# Editing a nanobody against a glutaredoxin domain-containing protein

The target is a glutaredoxin domain-containing protein from Planctomycetota.

Target sequence: MNPTGELLVFTQETCPKCDEAKKKLKAAGMEYKEIRVDTIEGRAEFALHISSINTTPAFYYNGAEYRKVEDVLKQRGK

Starting nanobody, numbered sequentially along the chain: EVQLVESGGGLVQTGGSLRLSCTASGSISSLNYNGWYRQVPGTQYELVAGIDEGGKLLYEDSVKGRFTISRDNAKNTLYLQMNSLKPEDTGMYYCAGFNLSTLRPSWGQGTQVTVSS

Predicted complex (target, then binder):
Amino acid sequence: MNPTGELLVFTQETCPKCDEAKKKLKAAGMEYKEIRVDTIEGRAEFALHISSINTTPAFYYNGAEYRKVEDVLKQRGK
Amino acid sequence: EVQLVESGGGLVQTGGSLRLSCTASGSISSLNYNGWYRQVPGTQYELVAGIDEGGKLLYEDSVKGRFTISRDNAKNTLYLQMNSLKPEDTGMYYCAGFNLSTLRPSWGQGTQVTVSS
Repeated sequence: MNPTGELLVFTQETCPKCDEAKKKLKAAGMEYKEIRVDTIEGRAEFALHISSINTTPAFYYNGAEYRKVEDVLKQRGK
Repeated sequence: EVQLVESGGGLVQTGGSLRLSCTASGSISSLNYNGWYRQVPGTQYELVAGIDEGGKLLYEDSVKGRFTISRDNAKNTLYLQMNSLKPEDTGMYYCAGFNLSTLRPSWGQGTQVTVSS
């Protein structure tokens, strides 16, 4: 985990919802690290951080997992 | 759907070896990824080793050269050969599996490894 509260975004190669989420993050100016679950490194990271979400995109931020990008944006603060 | 059960843990002296096994209730070859993770109670889980459906391997730096992950599809079993064990390898070891089609990670209940100095 990045010690400065790095946002992890778990994605797949063919994933329209992942594309939409990335556009929303970019528009909000929120930096993130994309982790492709179709790589062995991404699969290992997904298993380590995501326990209850079984879809992509999935988000890990400040020790918590999220299903929706909007919920992550709320955590960034005001 | 796939259940994983670990075995082979125990108490061993520094420099010793153990072989962990993880047996799947379904076909282990249907999983796109299998991995070994470990945890000292009260700490975060950490990756030890991973293997994907094509046989590509991934190792945590601290275990490279000492640990070997392998998979026997005929026996539905994932292995972790641990050599040159150190006290810092002590922890609960978990087998995990992952299928990209369902994105449903499976975890075993763990097997304890204790390395005495």

All structures and outcomes described here are predictions from a structural model, plausible but unverified by experiment.

## CDR2 and the target's I40

The first step alters the binder by L57F, in CDR2, and its predicted grip on the target stays about as it was. Leucine only grazes I40, on a helix of the target, and phenylalanine does the same, so the larger ring finds little to bury. The starting design remains the template, the design on which the next edits are made.

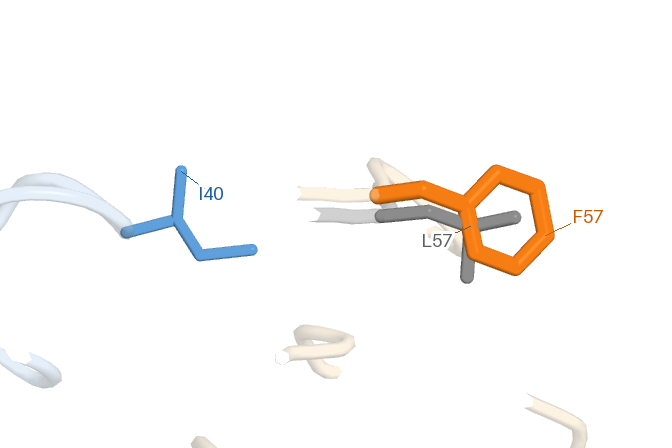
L57F beside target I40, with the old side chain in gray, the new one in orange and the target in blue. Dashes in these pictures mark polar contacts in a single prediction; the text counts only contacts that most of the models share.

After I51Y and L58F in CDR2, together with F98Y in CDR3, predicted binding is greatly reduced. In the template, I51 brushes target I40, L58 rests on target I40 and E41, and F98 lies against target R43. The variant has no reliable pose. All three edits add bulk and may crowd the helix, but their effects cannot be separated, and none is kept.

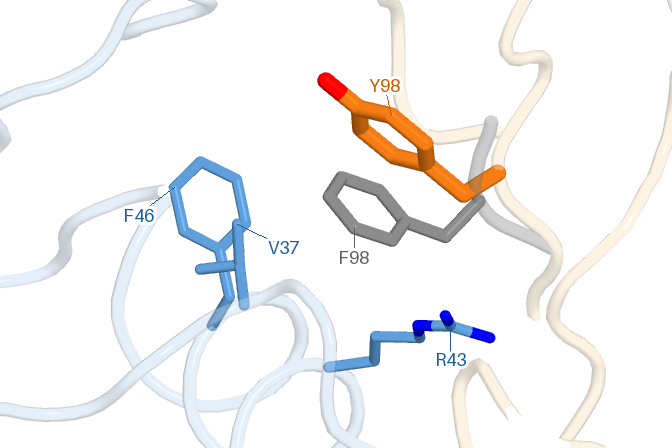
F98Y, laid onto the template's pose, with target V37, R43 and F46.

## CDR1 and CDR3 around the target's R43

The outcome of Y33E, in CDR1, is a predicted loss of binding. The tyrosine ring covers target I40, R43 and A44, whereas with glutamate the model cannot place the binder with confidence. An acid beside an arginine might look attractive, but this patch probably needs a broad nonpolar surface, which glutamate cannot supply. The template stays.

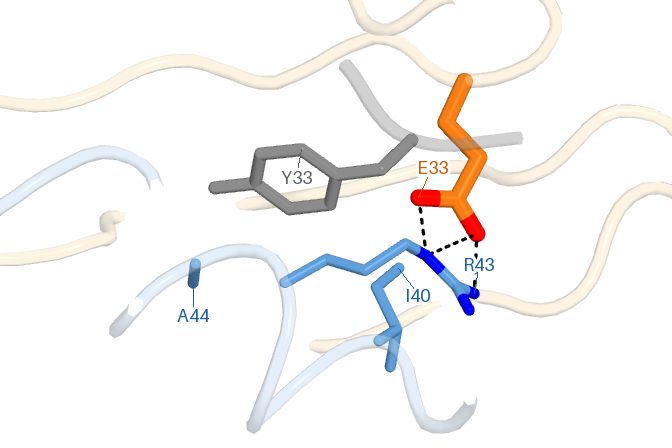
Y33E with target I40, R43 and A44.

The variant with Y33F and F98L is expected to bind more strongly than the template. F33 keeps the tyrosine's contacts with target I40, R43 and A44, so the hydroxyl appears dispensable. L98 still lies on target R43 and now reaches F46 as well. Nearby, the binder's P105 picks up target A47 as framework W107 lets go of it. Leucine may fit between R43 and F46 better than a rigid ring, though the two edits share the credit. This variant becomes the template.

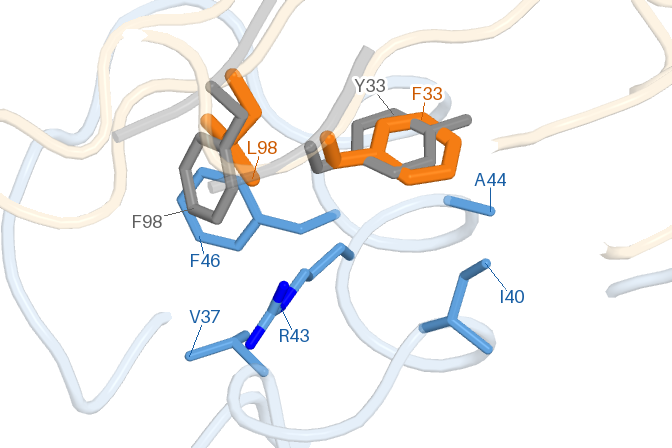
Y33F and F98L with target I40, R43, A44 and F46.

## CDR3 across the target's helix and loop

For predicted binding, the CDR3 pair L100D and L103T is strongly detrimental. L100 sits against target R43, while L103 spans target F46 and the loop residues N54 and T55. Once both are shorter and more polar, no dependable pose remains. Lost hydrophobic packing is a likely cause, and the pair is dropped.

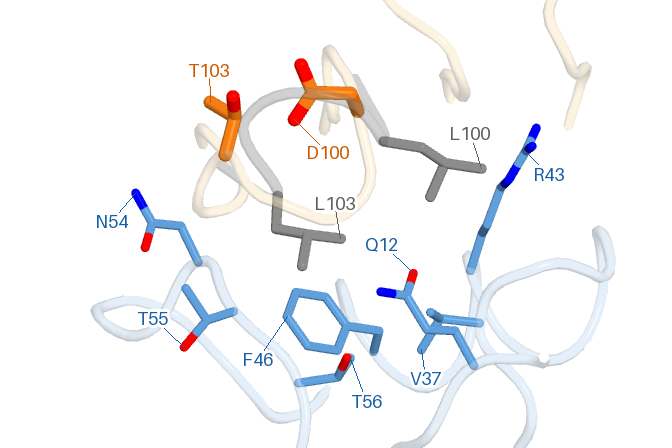
L103T and L100D with target R43, F46, N54 and T55.

Next the binder is altered by L58K, L98Y and L103R, and its modelled grip is loosened drastically. The three leucines cover much of the site: L58 on target I40 and E41, L98 on R43 and F46, and L103 on F46, N54 and T55. Their replacements leave the pose uncertain. Two charges and a hydroxyl may be costly to bury here, and the template is unchanged.

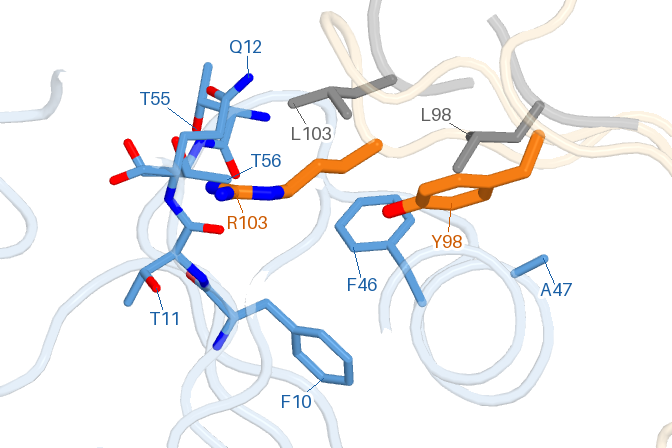
L103R and L98Y, laid onto the template's pose, with target F46, A47, T55 and T56.

With E53D in CDR2 and L98F and P105F in CDR3, predicted binding is reduced. E53 forms a salt bridge with target R43, which the shorter aspartate scarcely reaches. F98 keeps target R43 and F46, and F105 keeps F46 and A47, but the binder's L100 comes off R43 and its L103 comes off F46.

There are gains too: the binder's K56 pairs with target E41, and its Y37 and W107 meet target A47. These apparently do not make up for the lost salt bridge and CDR3 packing, and the edits are set aside.

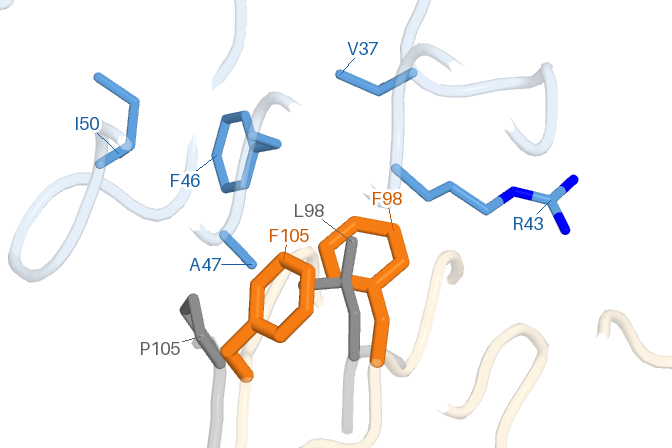
P105F and L98F with target R43, F46 and A47.

## CDR2 and CDR3 at opposite ends of the site

The outcome of I51M and D52L in CDR2, with R104K in CDR3, is a large predicted loss of binding. I51 and R104 are peripheral, just skimming target I40 and N54 respectively, while D52 sits directly against I40. The variant cannot be placed reliably. The change at 52 is the most radical chemically, which makes it a suspect, though this step does not isolate it. Nothing is carried forward.

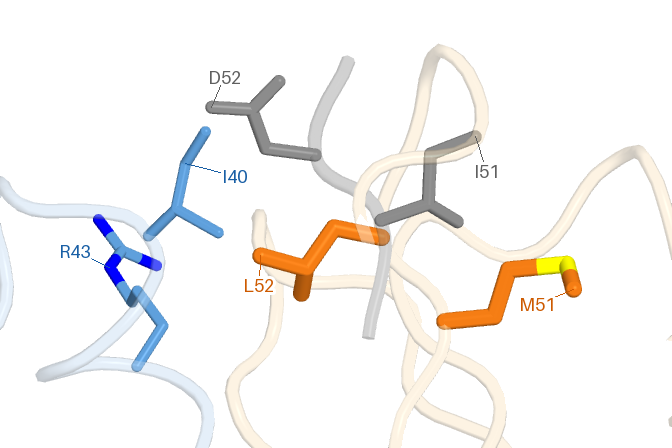
D52L and I51M with target I40 and R43.

The variant carrying D52W, T102S and L103Y will presumably bind far more weakly than the template. T102 makes only glancing contact with target N54, but the other edits put large rings where D52 meets target I40 and where L103 meets F46, N54 and T55. No convincing pose emerges, perhaps because both ends of the site are disturbed at once. The template stands.

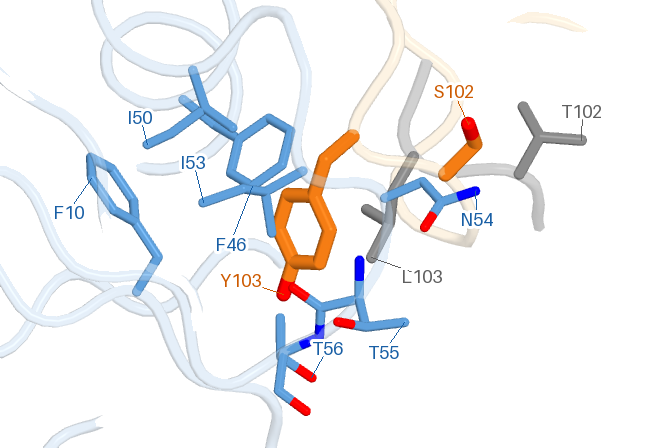
L103Y and T102S, laid onto the template's pose, with target F46, N54 and T55.

In the model, the combination of D52M, T102I and L103G is also highly detrimental to binding. The same contacts are at stake, and again the pose is unresolved. Glycine removes the side chain that bridges the target's helix and loop, so excess bulk at 103 cannot explain both results. Both variants do give up D52 and L103, which the template retains.

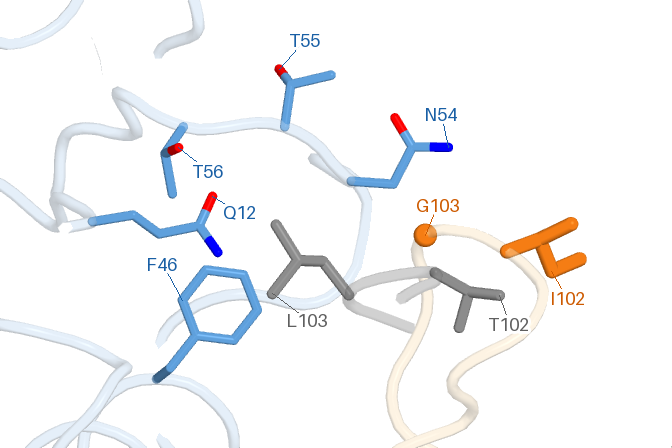
L103G and T102I, laid onto the template's pose, with target F46, N54 and T55.

## CDR2 along the target's I40 and E41

The binder is now altered by K56V, L57R and L58I, all in CDR2, and its predicted grip is tightened. The contacts do not really explain why. V56 touches target I40 more lightly than lysine did, R57 grazes it as leucine did, and I58 keeps both I40 and E41. The β-branched valine and isoleucine may steady the strand, but no single edit can be credited. All three enter the template.

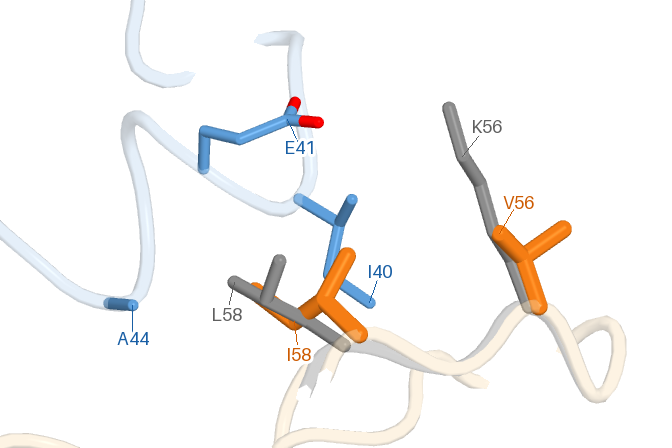
L58I and K56V with target I40, E41 and A44.

After I58M and L103I, modelled binding falls sharply. I58 lies on target I40 and E41, and L103 on target F46, N54 and T55; the variant has no trustworthy pose. Both replacements are hydrophobic and similar in size to the originals, so shape probably matters at one or both positions. Neither edit is kept.

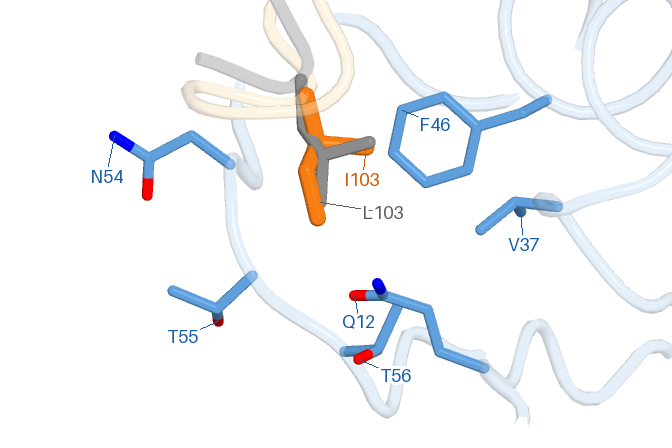
L103I with target F46, N54, T55 and T56.

The outcome of I58P alone is a severe loss of predicted binding. Isoleucine's packing against target I40 and E41 gives way to an uncertain pose. Proline has less reach and no backbone NH, so it may both uncover I40 and distort the binder's strand. The template keeps I58.

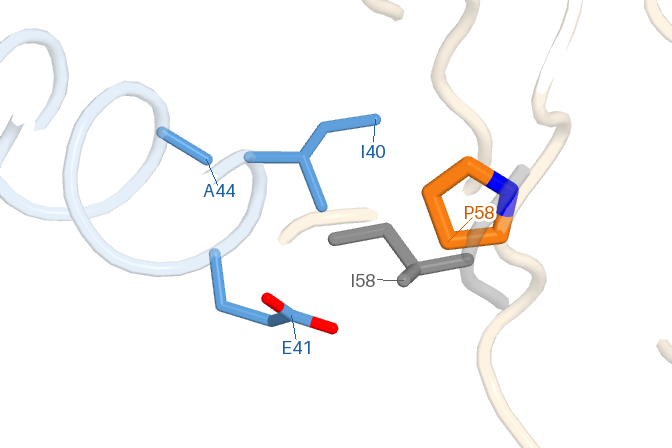
I58P with target I40, E41 and A44.

The D52G variant is expected to bind much more weakly than the template. Aspartate rests against target I40, and without its side chain the model finds no secure placement. That seems a heavy price for this contact alone. The aspartate may also hold the CDR2 turn that presents the binder's E53 to target R43, although that is an inference. D52 stays.

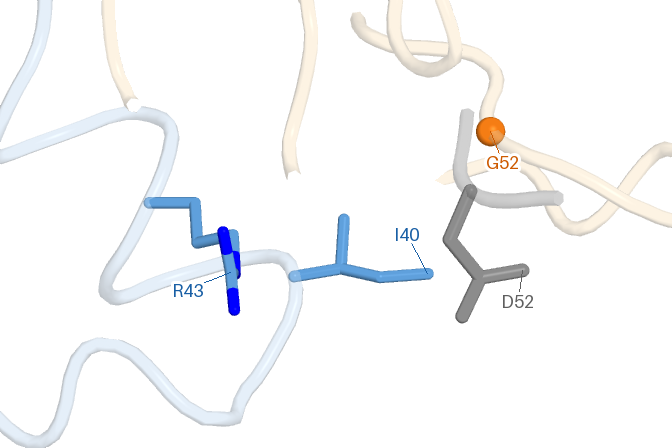
D52G with target I40 and R43.

## The target's F46 and A47, and the CDR2 turn

As far as predicted binding goes, G54N in CDR2 with L98F and P105V in CDR3 is neutral. Neither glycine nor asparagine at 54 makes lasting contact with the target. F98 retains target R43 and F46, and V105 retains F46 and A47. Around them, the binder's L100 shifts from target R43 to V37, L103 leaves F46, and I58 leaves E41. The even result could conceal opposing effects, and the template is unchanged.

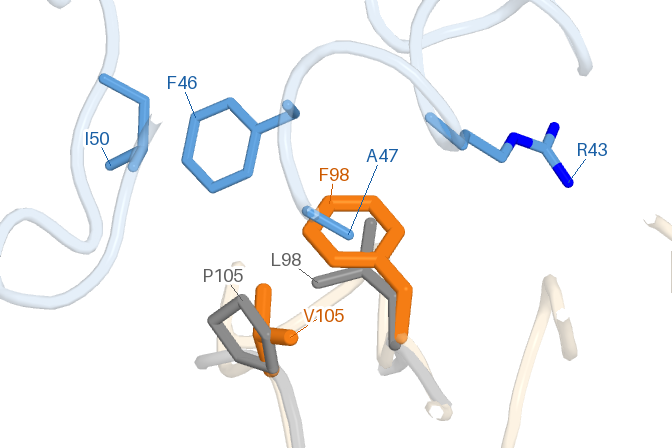
P105V and L98F with target R43, F46 and A47.

The binder is then altered by D52I, which greatly loosens its computed grip. Isoleucine might seem a better partner than aspartate for target I40, yet it yields no reliable pose. Glycine and isoleucine each have this effect on their own, and the variants with leucine, tryptophan and methionine agree. The acid's polar chemistry therefore seems to matter more than its size, and D52 is retained.

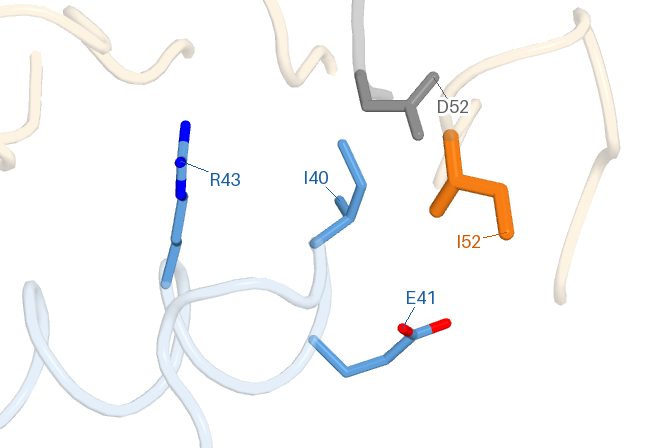
D52I with target I40, E41 and R43.

With P105V by itself, predicted binding is improved. Valine meets the same target residues as proline, F46 and A47, so a new partner is not the explanation. Its branched side chain may fit this nonpolar patch more closely, or the freer backbone may let CDR3 settle. This also suggests that G54N, L98F or both cancelled its benefit earlier. V105 joins the template.

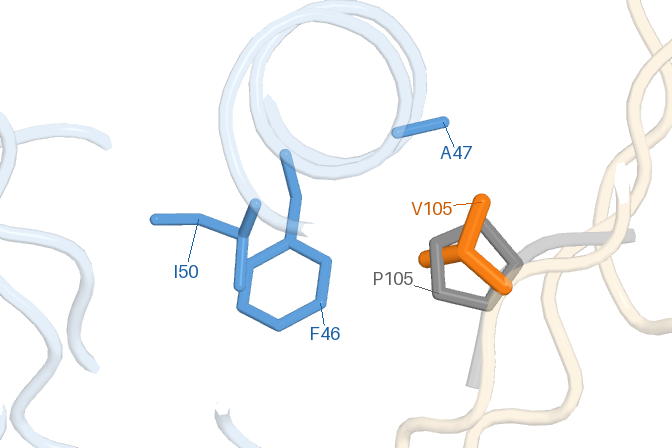
P105V with target F46, A47 and I50.

## Aromatic side chains along the target's helix

The outcome of F33Y, V56Y and L98F is a loss of predicted binding. Each position keeps its target partners: I40, R43 and A44 for Y33, I40 for Y56, and R43 and F46 for F98. However, the binder's L100 again trades target R43 for V37 and L103 again loses F46, while W107 gains A47.

Those two losses accompany every variant that restores phenylalanine at 98, suggesting that the ring displaces its CDR3 neighbours. Its share of the outcome is not isolated, and none of the edits is kept.

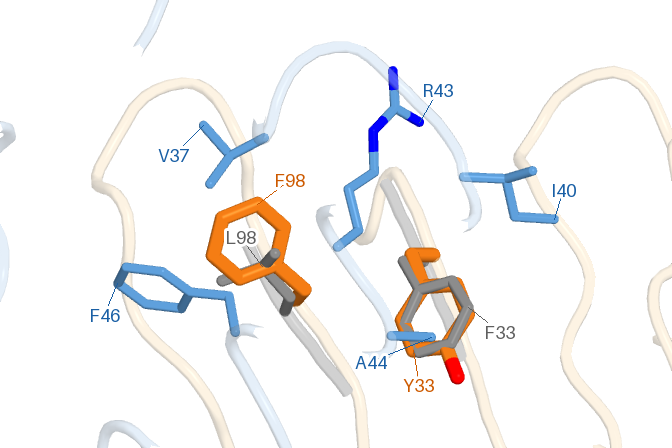
F33Y and L98F with target I40, R43, A44 and F46.

## What this target wants from a binder

The best design carries Y33F, K56V, L57R, L58I, F98L and P105V. It has a confidently modelled interface and is predicted to bind far better than the starting nanobody.

Final sequence: EVQLVESGGGLVQTGGSLRLSCTASGSISSLNFNGWYRQVPGTQYELVAGIDEGGVRIYEDSVKGRFTISRDNAKNTLYLQMNSLKPEDTGMYYCAGLNLSTLRVSWGQGTQVTVSS

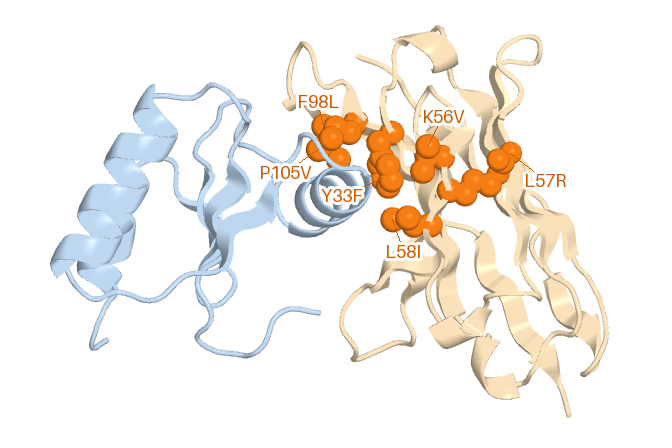
The final complex, with the target in pale blue, the binder in pale orange and side chains that differ from the start as orange spheres.

The predictions favor a mostly nonpolar surface laid along the target's helix from I40 to L48. Around target I40, that means a ring at binder position 33, which also covers R43 and A44, and branched aliphatic side chains at 56 and 58. Position 57 is marginal and accepts quite different residues.

Target R43 is the centre of the site. The binder's F33, L98 and L100 lie against it, N32 makes a backbone hydrogen bond with it, and E53 supplies a salt bridge that appears to need glutamate's length. Around target F46 and A47, the model favors leucine at 98, valine at 105, and the leucine at 103 that continues onto the target's N54 and T55.

The binder's framework contributes too, though these positions go unedited. Y37 hydrogen-bonds to the backbone of target A44 and rests on L48, L47 covers target A44, and W107 hydrogen-bonds to the backbone of target A47.

The clearest things to avoid, on these predictions, are replacing the binder's D52, putting an acid at 33 and putting proline at 58. Replacing L103, shortening E53 and placing a ring at 98 also look unfavorable, though the evidence there comes only from combined edits. The predicted gains come from modest changes of shape among nonpolar side chains, with both CDR2 acids, D52 and E53, left in place.